# A nanobody against the flagellar protein FlbD

The target is FlbD, a flagellar protein from Actinomycetes, and the binder is a nanobody (VHH).

Target sequence: MITVTRLDSTRFAVNPDLIERIQESPDTTLHMVDGHVYVVREDMDAVIALVVDYRARVLGAAQALTSHAPAARTEV

Starting nanobody: QVQLQESGGGLVQAGGSLRLSCAASGSGFRKYVMGWYRQAPGKQRELVAVILRAATEYADSVKGRFTISRDNAKNTVYLQMDSLRPEDTAVYYCNASPAGNSDIQYWGQGTQVTVSS

Modelled complex:
Amino acid sequence: MITVTRLDSTRFAVNPDLIERIQESPDTTLHMVDGHVYVVREDMDAVIALVVDYRARVLGAAQALTSHAPAARTEV
Amino acid sequence: QVQLQESGGGLVQAGGSLRLSCAASGSGFRKYVMGWYRQAPGKQRELVAVILRAATEYADSVKGRFTISRDNAKNTVYLQMDSLRPEDTAVYYCNASPAGNSDIQYWGQGTQVTVSS
Repeated sequence: MITVTRLDSTRFAVNPDLIERIQESPDTTLHMVDGHVYVVREDMDAVIALVVDYRARVLGAAQALTSHAPAARTEV
Repeated sequence: QVQLQESGGGLVQAGGSLRLSCAASGSGFRKYVMGWYRQAPGKQRELVAVILRAATEYADSVKGRFTISRDNAKNTVYLQMDSLRPEDTAVYYCNASPAGNSDIQYWGQGTQVTVSS
């Protein structure tokens, strides 16, 4: 989940895996795969950075698990 | 930092129109989310309208009657209020907030709008 800000300053979490596209024309809109569209205060680059950070944190957590696991658990 | 000065308030009959203006001083006006809030006596301050670069949002009670706009060349935000009702009577405040930090908010001193029946 990433947290974004509505026009009225309230925040909400969105599943970045369900974002179909991000447009900036000129305001940033998140076009969801289910057809919903959200206008957010963050610019497009800021939303992209939030998605990258989310994915980096997921990978880092997964790597930490495999780094502490016995070798038999990491072999395929 | 930004300083905000509202103008255009006054007394108007129900069904009438007013246009509020908010002049912003300081740099970076284009980077601010601009808005209008109002506070009636004994009530909490409520959002009336907000504008990013072009996207707008309105309170349900004013949709179709009020229009927010901005002129970045003049560092000014406007609220066109049409079909005014007595319940629109309030002090109207201009608000500015950096798009990147919604915790920072700047407020004008407010302008009185009174709608008589």

Residues are numbered sequentially along each chain, without an antibody numbering scheme. All structures and outcomes here are computed, and no affinity measurement backs them.

The starting design engages FlbD mainly through CDR2. Its V50 and L52 rest against target L7, while the backbone of R53, A54 and A55 hydrogen-bonds to target D27, beside P26. Nanobody E57 lies near a like charge, target D8. Target R41 is held between V33 of CDR1, which packs against it, and S97 of CDR3, which hydrogen-bonds to it.

Each design is made from, and compared with, the best so far, called the parent.

## V50Y

The predicted effect of V50Y is negative. In the parent, this CDR2 valine makes a nonpolar contact with target L7; with tyrosine, no reliable binding pose emerges. The larger ring may not fit the space beside the leucine. V50 stays.

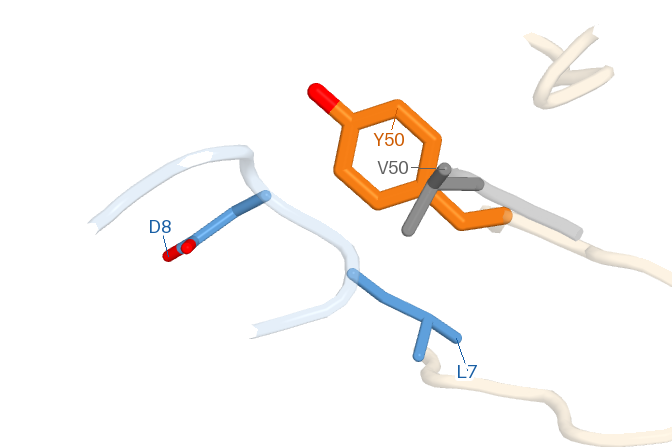
V50Y near target L7 and D8, with the old side chain gray, the new one orange and target residues blue. Only one of the repeated predictions is pictured each time, with dashes for its possible hydrogen bonds; only those that persist from model to model count as bonds in the text.

## A55D

A55D, also in CDR2, has a negative predicted effect. The alanine lies against target D27 and hydrogen-bonds to it through the backbone, whereas the mutant cannot be placed with confidence. Repulsion between two neighboring carboxylates is a likely cause, and the alanine is kept.

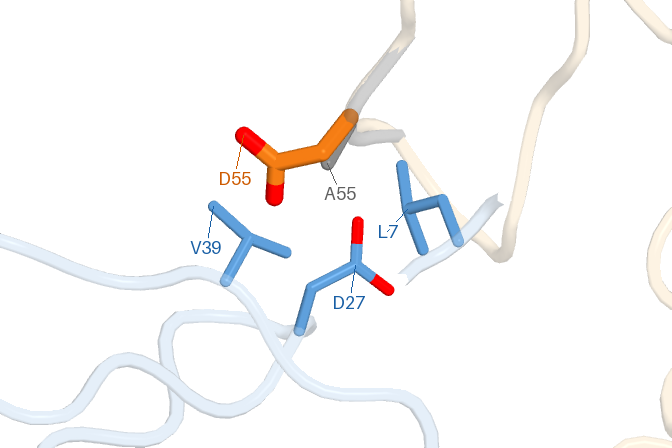
A55D with target L7, D27 and V39.

## R53T, E57K and S97N

Combining R53T and E57K in CDR2 with S97N in CDR3 gives a negative predicted effect. The complex becomes uncertain, so no new contacts can be assigned. Threonine lacks the reach of R53, which lies along target P26 and D27 and hydrogen-bonds to the P26 backbone. However, the charge near target D8 and the partner of target R41 change too, so this design alone cannot locate the fault. The parent stands.

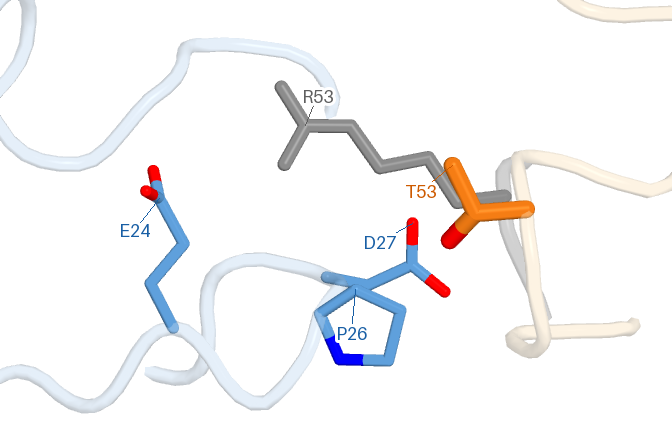
R53T beside target E24, P26 and D27, with the variant laid onto the parent's pose.

## E57K

On its own, E57K is predicted to be neutral. The lysine turns a like-charge approach to target D8 into a salt bridge, yet brings no clear gain. Perhaps the ion pair only repays the cost of displacing water and restraining a flexible side chain. E57K alone evidently does not explain the preceding result, and it is not adopted.

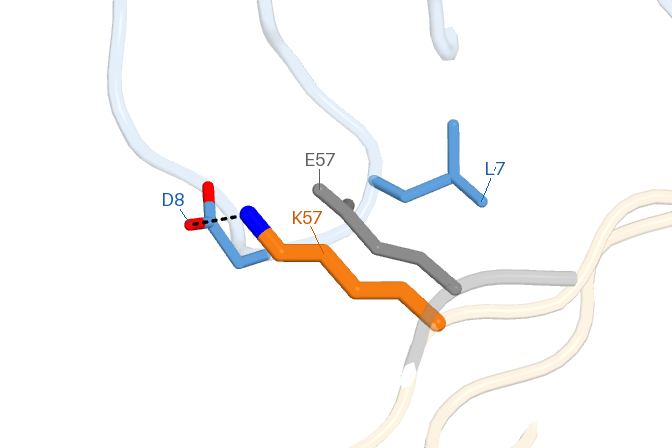
E57K next to target L7 and D8.

## S97N, S102P and Q105H

The predicted effect of three CDR3 mutations, S97N, S102P and Q105H, is about neutral. N97 hydrogen-bonds to target R41 as the serine did. P102 grazes target S9 and R41, giving up a faint contact with T5, and H105 loses the glutamine's light touch on S9. Elsewhere, nanobody R53 gains a salt bridge to target D43, without a net benefit.

The parent is unchanged. Since E57K and S97N have now each appeared in a design that holds its pose, suspicion for the earlier triple mutant falls on R53T, though it is never tested alone.

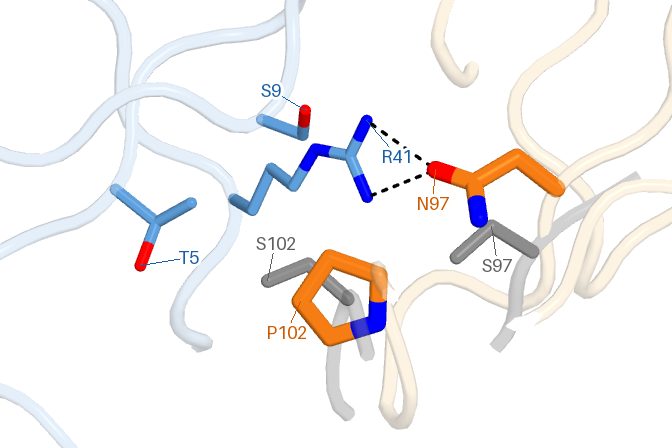
S102P and S97N with target T5, S9 and R41.

## S97N, G100H and S102R

For S97N, G100H and S102R, all in CDR3, the predicted effect is positive. N97 again hydrogen-bonds to target R41, and H100, like the glycine before it, has no lasting target contact. The visible difference is at 102, where serine only brushed the surface and arginine packs against target S9 and R11.

This brings two positive charges together, but arginines can associate through their flat guanidinium groups, and the added packing may outweigh the repulsion. No mutation is isolated here, so the credit belongs to the set. All three enter the new parent.

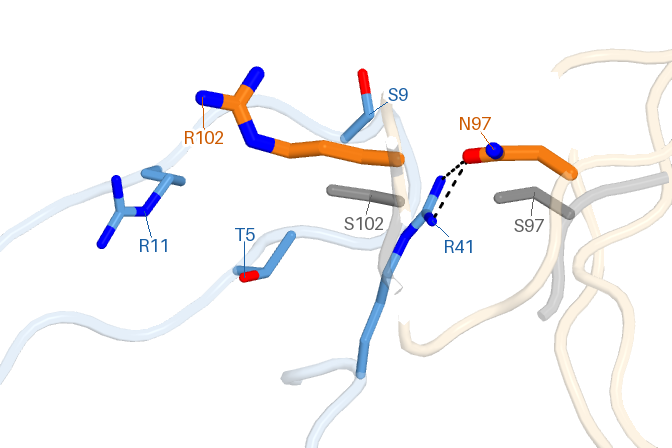
S102R and S97N with target T5, S9, R11 and R41.

## R102L

Introducing R102L has a negative predicted effect. The CDR3 side chain leaves target S9 and R11 and settles against T5, R41 and E42, while nanobody A99 gains a backbone-to-backbone hydrogen bond with target D43. Neither these contacts nor relief from the like charge makes up the difference. A long, polar side chain seems to suit this polar surface better than leucine, and R102 is retained.

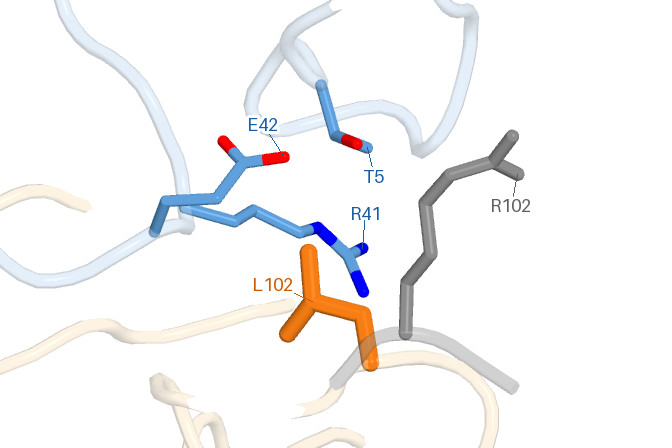
R102L with target T5, R41 and E42, with the old binder laid onto the new pose.

## G28S, A55S and A99P

With G28S, A55S and A99P, one in each CDR, the predicted effect is negative. Position 28 makes no stable target contact before or after, and position 99 still only skims target R41. S55 preserves the alanine's contacts with target D27 and adds a side-chain hydrogen bond, but nanobody R102 no longer packs against target S9.

Proline might reshape CDR3 enough to move R102, although the three mutations cannot be separated. The extra hydrogen bond does not rescue the design, which is set aside.

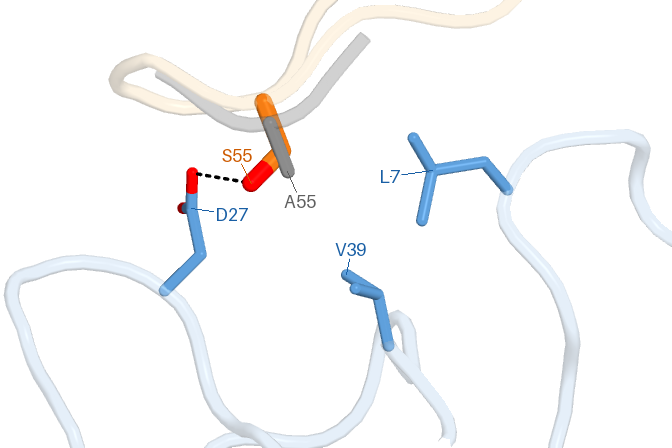
A55S among target L7, D27 and V39.

## V33E

The predicted effect of V33E is strongly negative. This CDR1 valine packs against target R41, and although glutamate could in principle pair with that arginine, no dependable pose remains. The position probably needs a compact nonpolar surface, where a partly buried carboxylate would be costly. V33 stays.

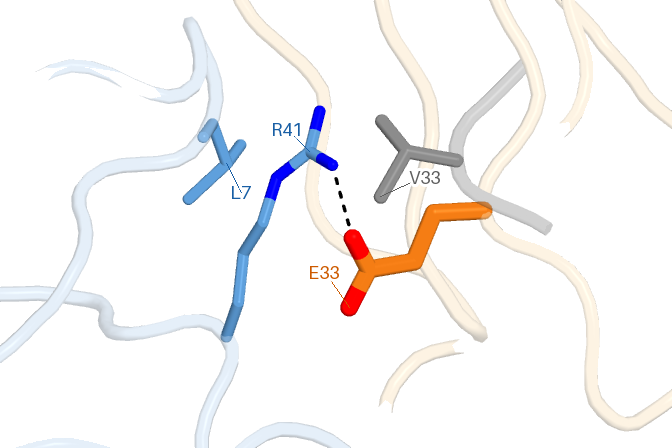
V33E near target L7 and R41.

## N97H and R102Y

N97H and R102Y together have a large negative predicted effect. In the parent, these CDR3 residues supply a hydrogen bond to target R41 and packing against S9 and R11; the mutant has no well-defined placement. Rigid rings may be unable to reproduce those contacts, but either mutation could be responsible. Neither is kept.

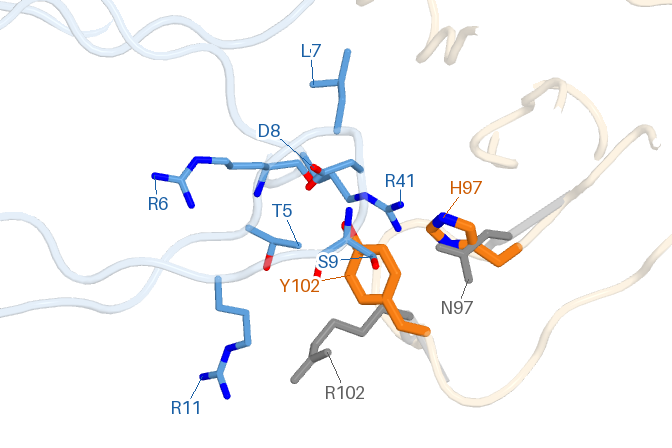
R102Y and N97H near target S9, R11 and R41, with the variant laid onto the parent's pose.

## L52F and R53N

L52F and R53N, neighbors in CDR2, have a positive predicted effect. L52 touched target L7 and D27, whereas F52 touches L7 and R41. Its ring thus links two central target residues, offering a surface suited to both a leucine and an arginine.

In this parent, R53 forms salt bridges with target E24 and D27 and a hydrogen bond to the P26 backbone. N53 gives these up but still packs on P26, lies against D27 and keeps the backbone hydrogen bond to it. Nanobody A54 loses its contact with P26. The ring is a plausible source of the gain, though its share is not isolated. The double mutant becomes the parent.

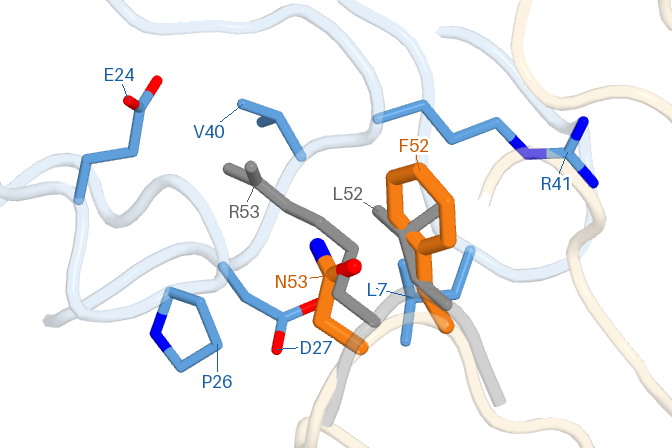
R53N and L52F with target L7, E24, P26, D27 and R41.

## V33I and A99P

Pairing V33I in CDR1 with A99P in CDR3 yields a negative predicted effect. I33 packs against target R41 as valine did, P99 remains at its fringe, and nanobody N53 even gains a hydrogen bond to target D27. These contacts do not explain the decline. A99P has now appeared in two weaker designs, but never alone. The parent is retained.

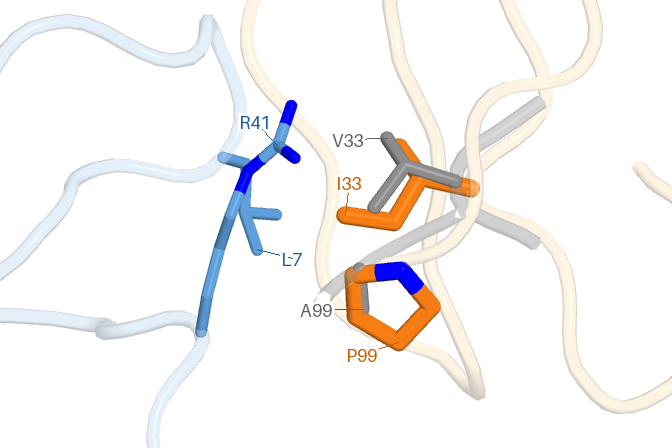
V33I and A99P with target L7 and R41.

## F52Y, A54Q and A55G

For the CDR2 mutations F52Y, A54Q and A55G, the predicted effect is negative and large. No credible pose is found. Tyrosine adds a hydroxyl to the ring that meets target L7 and R41, glutamine adds bulk to the turn that binds target D27, and glycine removes a packing methyl group while loosening the backbone. Any of these could disturb the fit, and none is carried forward.

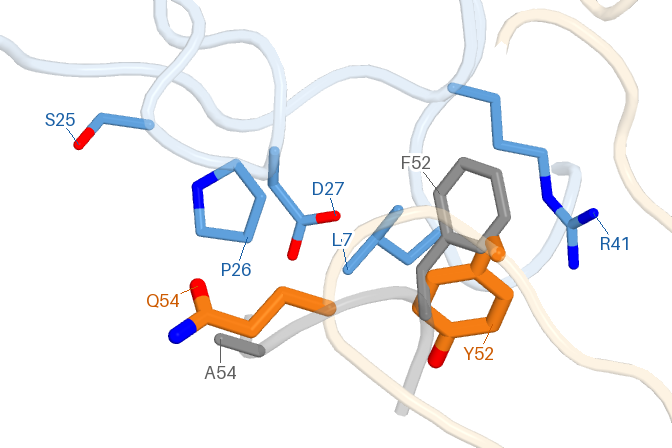
F52Y and A54Q near target L7, P26, D27 and R41.

## N53K

The single mutation N53K has a positive predicted effect. Like asparagine, lysine packs against target P26 and D27 and hydrogen-bonds to D27 through its backbone. The neighboring nanobody A54 also regains its contact with P26. No salt bridge appears, so the benefit may come from a better-seated CDR2 turn, perhaps helped by a general attraction to the acidic target loop. K53 joins the parent.

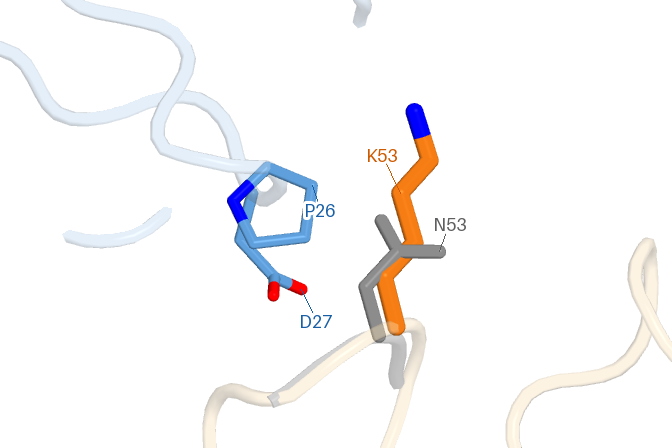
N53K against target P26 and D27.

## K53R, A55S and R102P

When K53R, A55S and R102P are combined, the predicted effect is sharply negative. The pose becomes unreliable, even though each of these residues has appeared in an earlier, well-defined complex. The mutations alter both the CDR2 turn at target P26 and D27 and the CDR3 contact with S9 and R11. Their costs may add up, or what is tolerated may depend on the surrounding sequence. The parent stands.

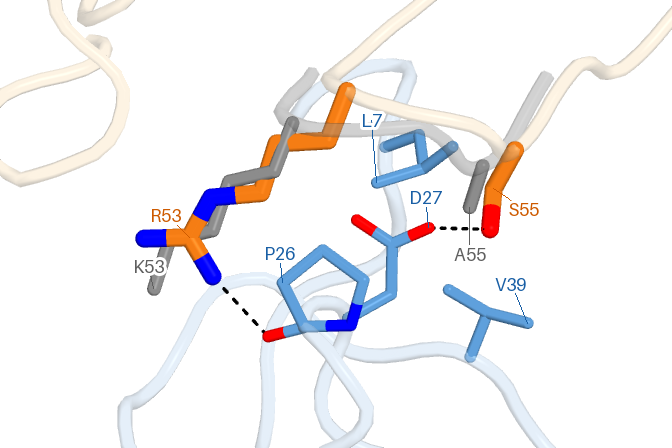
K53R and A55S with target L7, P26, D27 and V39.

## V33Y, N97F and R102E

V33Y in CDR1, with N97F and R102E in CDR3, produces a strongly negative predicted effect. The mutant cannot be positioned reliably. Two large rings replace compact partners of target R41, and phenylalanine cannot make the side-chain hydrogen bond of N97. Crowding there is a reasonable guess, and any attraction between the new glutamate and target R11 fails to compensate. The mutations are discarded.

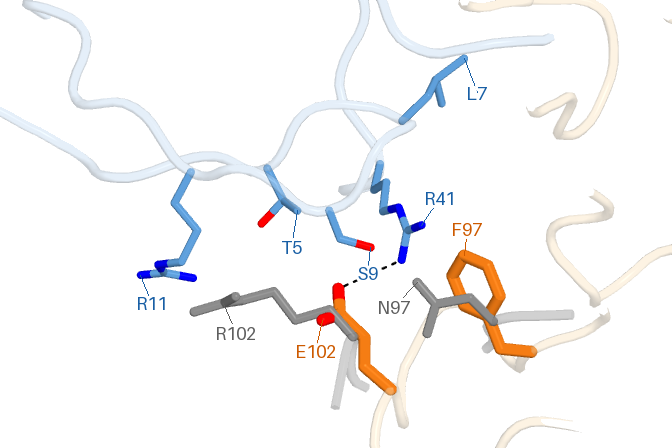
R102E and N97F near target S9, R11 and R41.

## The final design

The best design is the one produced by N53K. It differs from the start by L52F, R53K, S97N, G100H and S102R, and it is predicted to bind far better, with a confidently modelled interface. In this complex, nanobody P98 also hydrogen-bonds to target R41 through its backbone, and E57 packs against target L7 while staying close to D8.

Final nanobody: QVQLQESGGGLVQAGGSLRLSCAASGSGFRKYVMGWYRQAPGKQRELVAVIFKAATEYADSVKGRFTISRDNAKNTVYLQMDSLRPEDTAVYYCNANPAHNRDIQYWGQGTQVTVSS

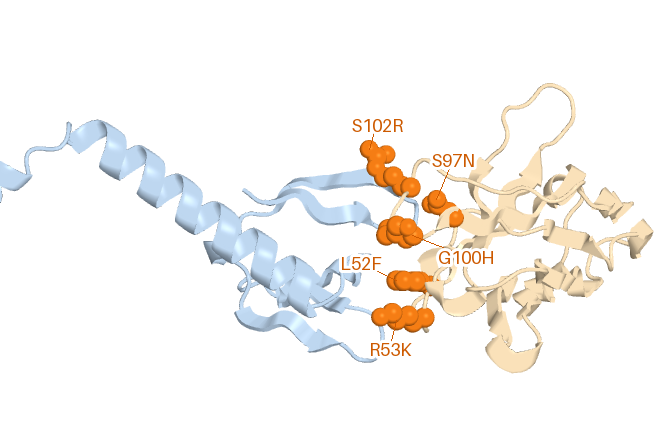
The final complex, with FlbD pale blue, the nanobody pale orange and side chains that differ from the start as orange spheres.

## What FlbD wants from a binder

Around target L7 and R41, the predictions favor a close nonpolar fit: valines at nanobody positions 33 and 50, and phenylalanine at 52 to reach both residues. A small hydrogen-bonding side chain at 97, asparagine or serine, completes the hold on R41.

At target P26 and D27, they favor a CDR2 turn that hydrogen-bonds through its backbone, with lysine at 53 and alanines at 54 and 55. At target S9 and R11, arginine is the preferred residue at 102 despite the like charge. H100 is carried along with no evident interface role.

The predictions disfavor acids at 33 and 55, tyrosine at 50 and leucine at 102. Rings at 33 or 97 and proline at 99 also warrant caution, though they appear only in combinations. Charge pairing alone is a poor guide: a salt bridge to target D8 brings no predicted gain, and the favored designs are those that preserve the backbone hold on D27 while packing against L7, R41 and R11.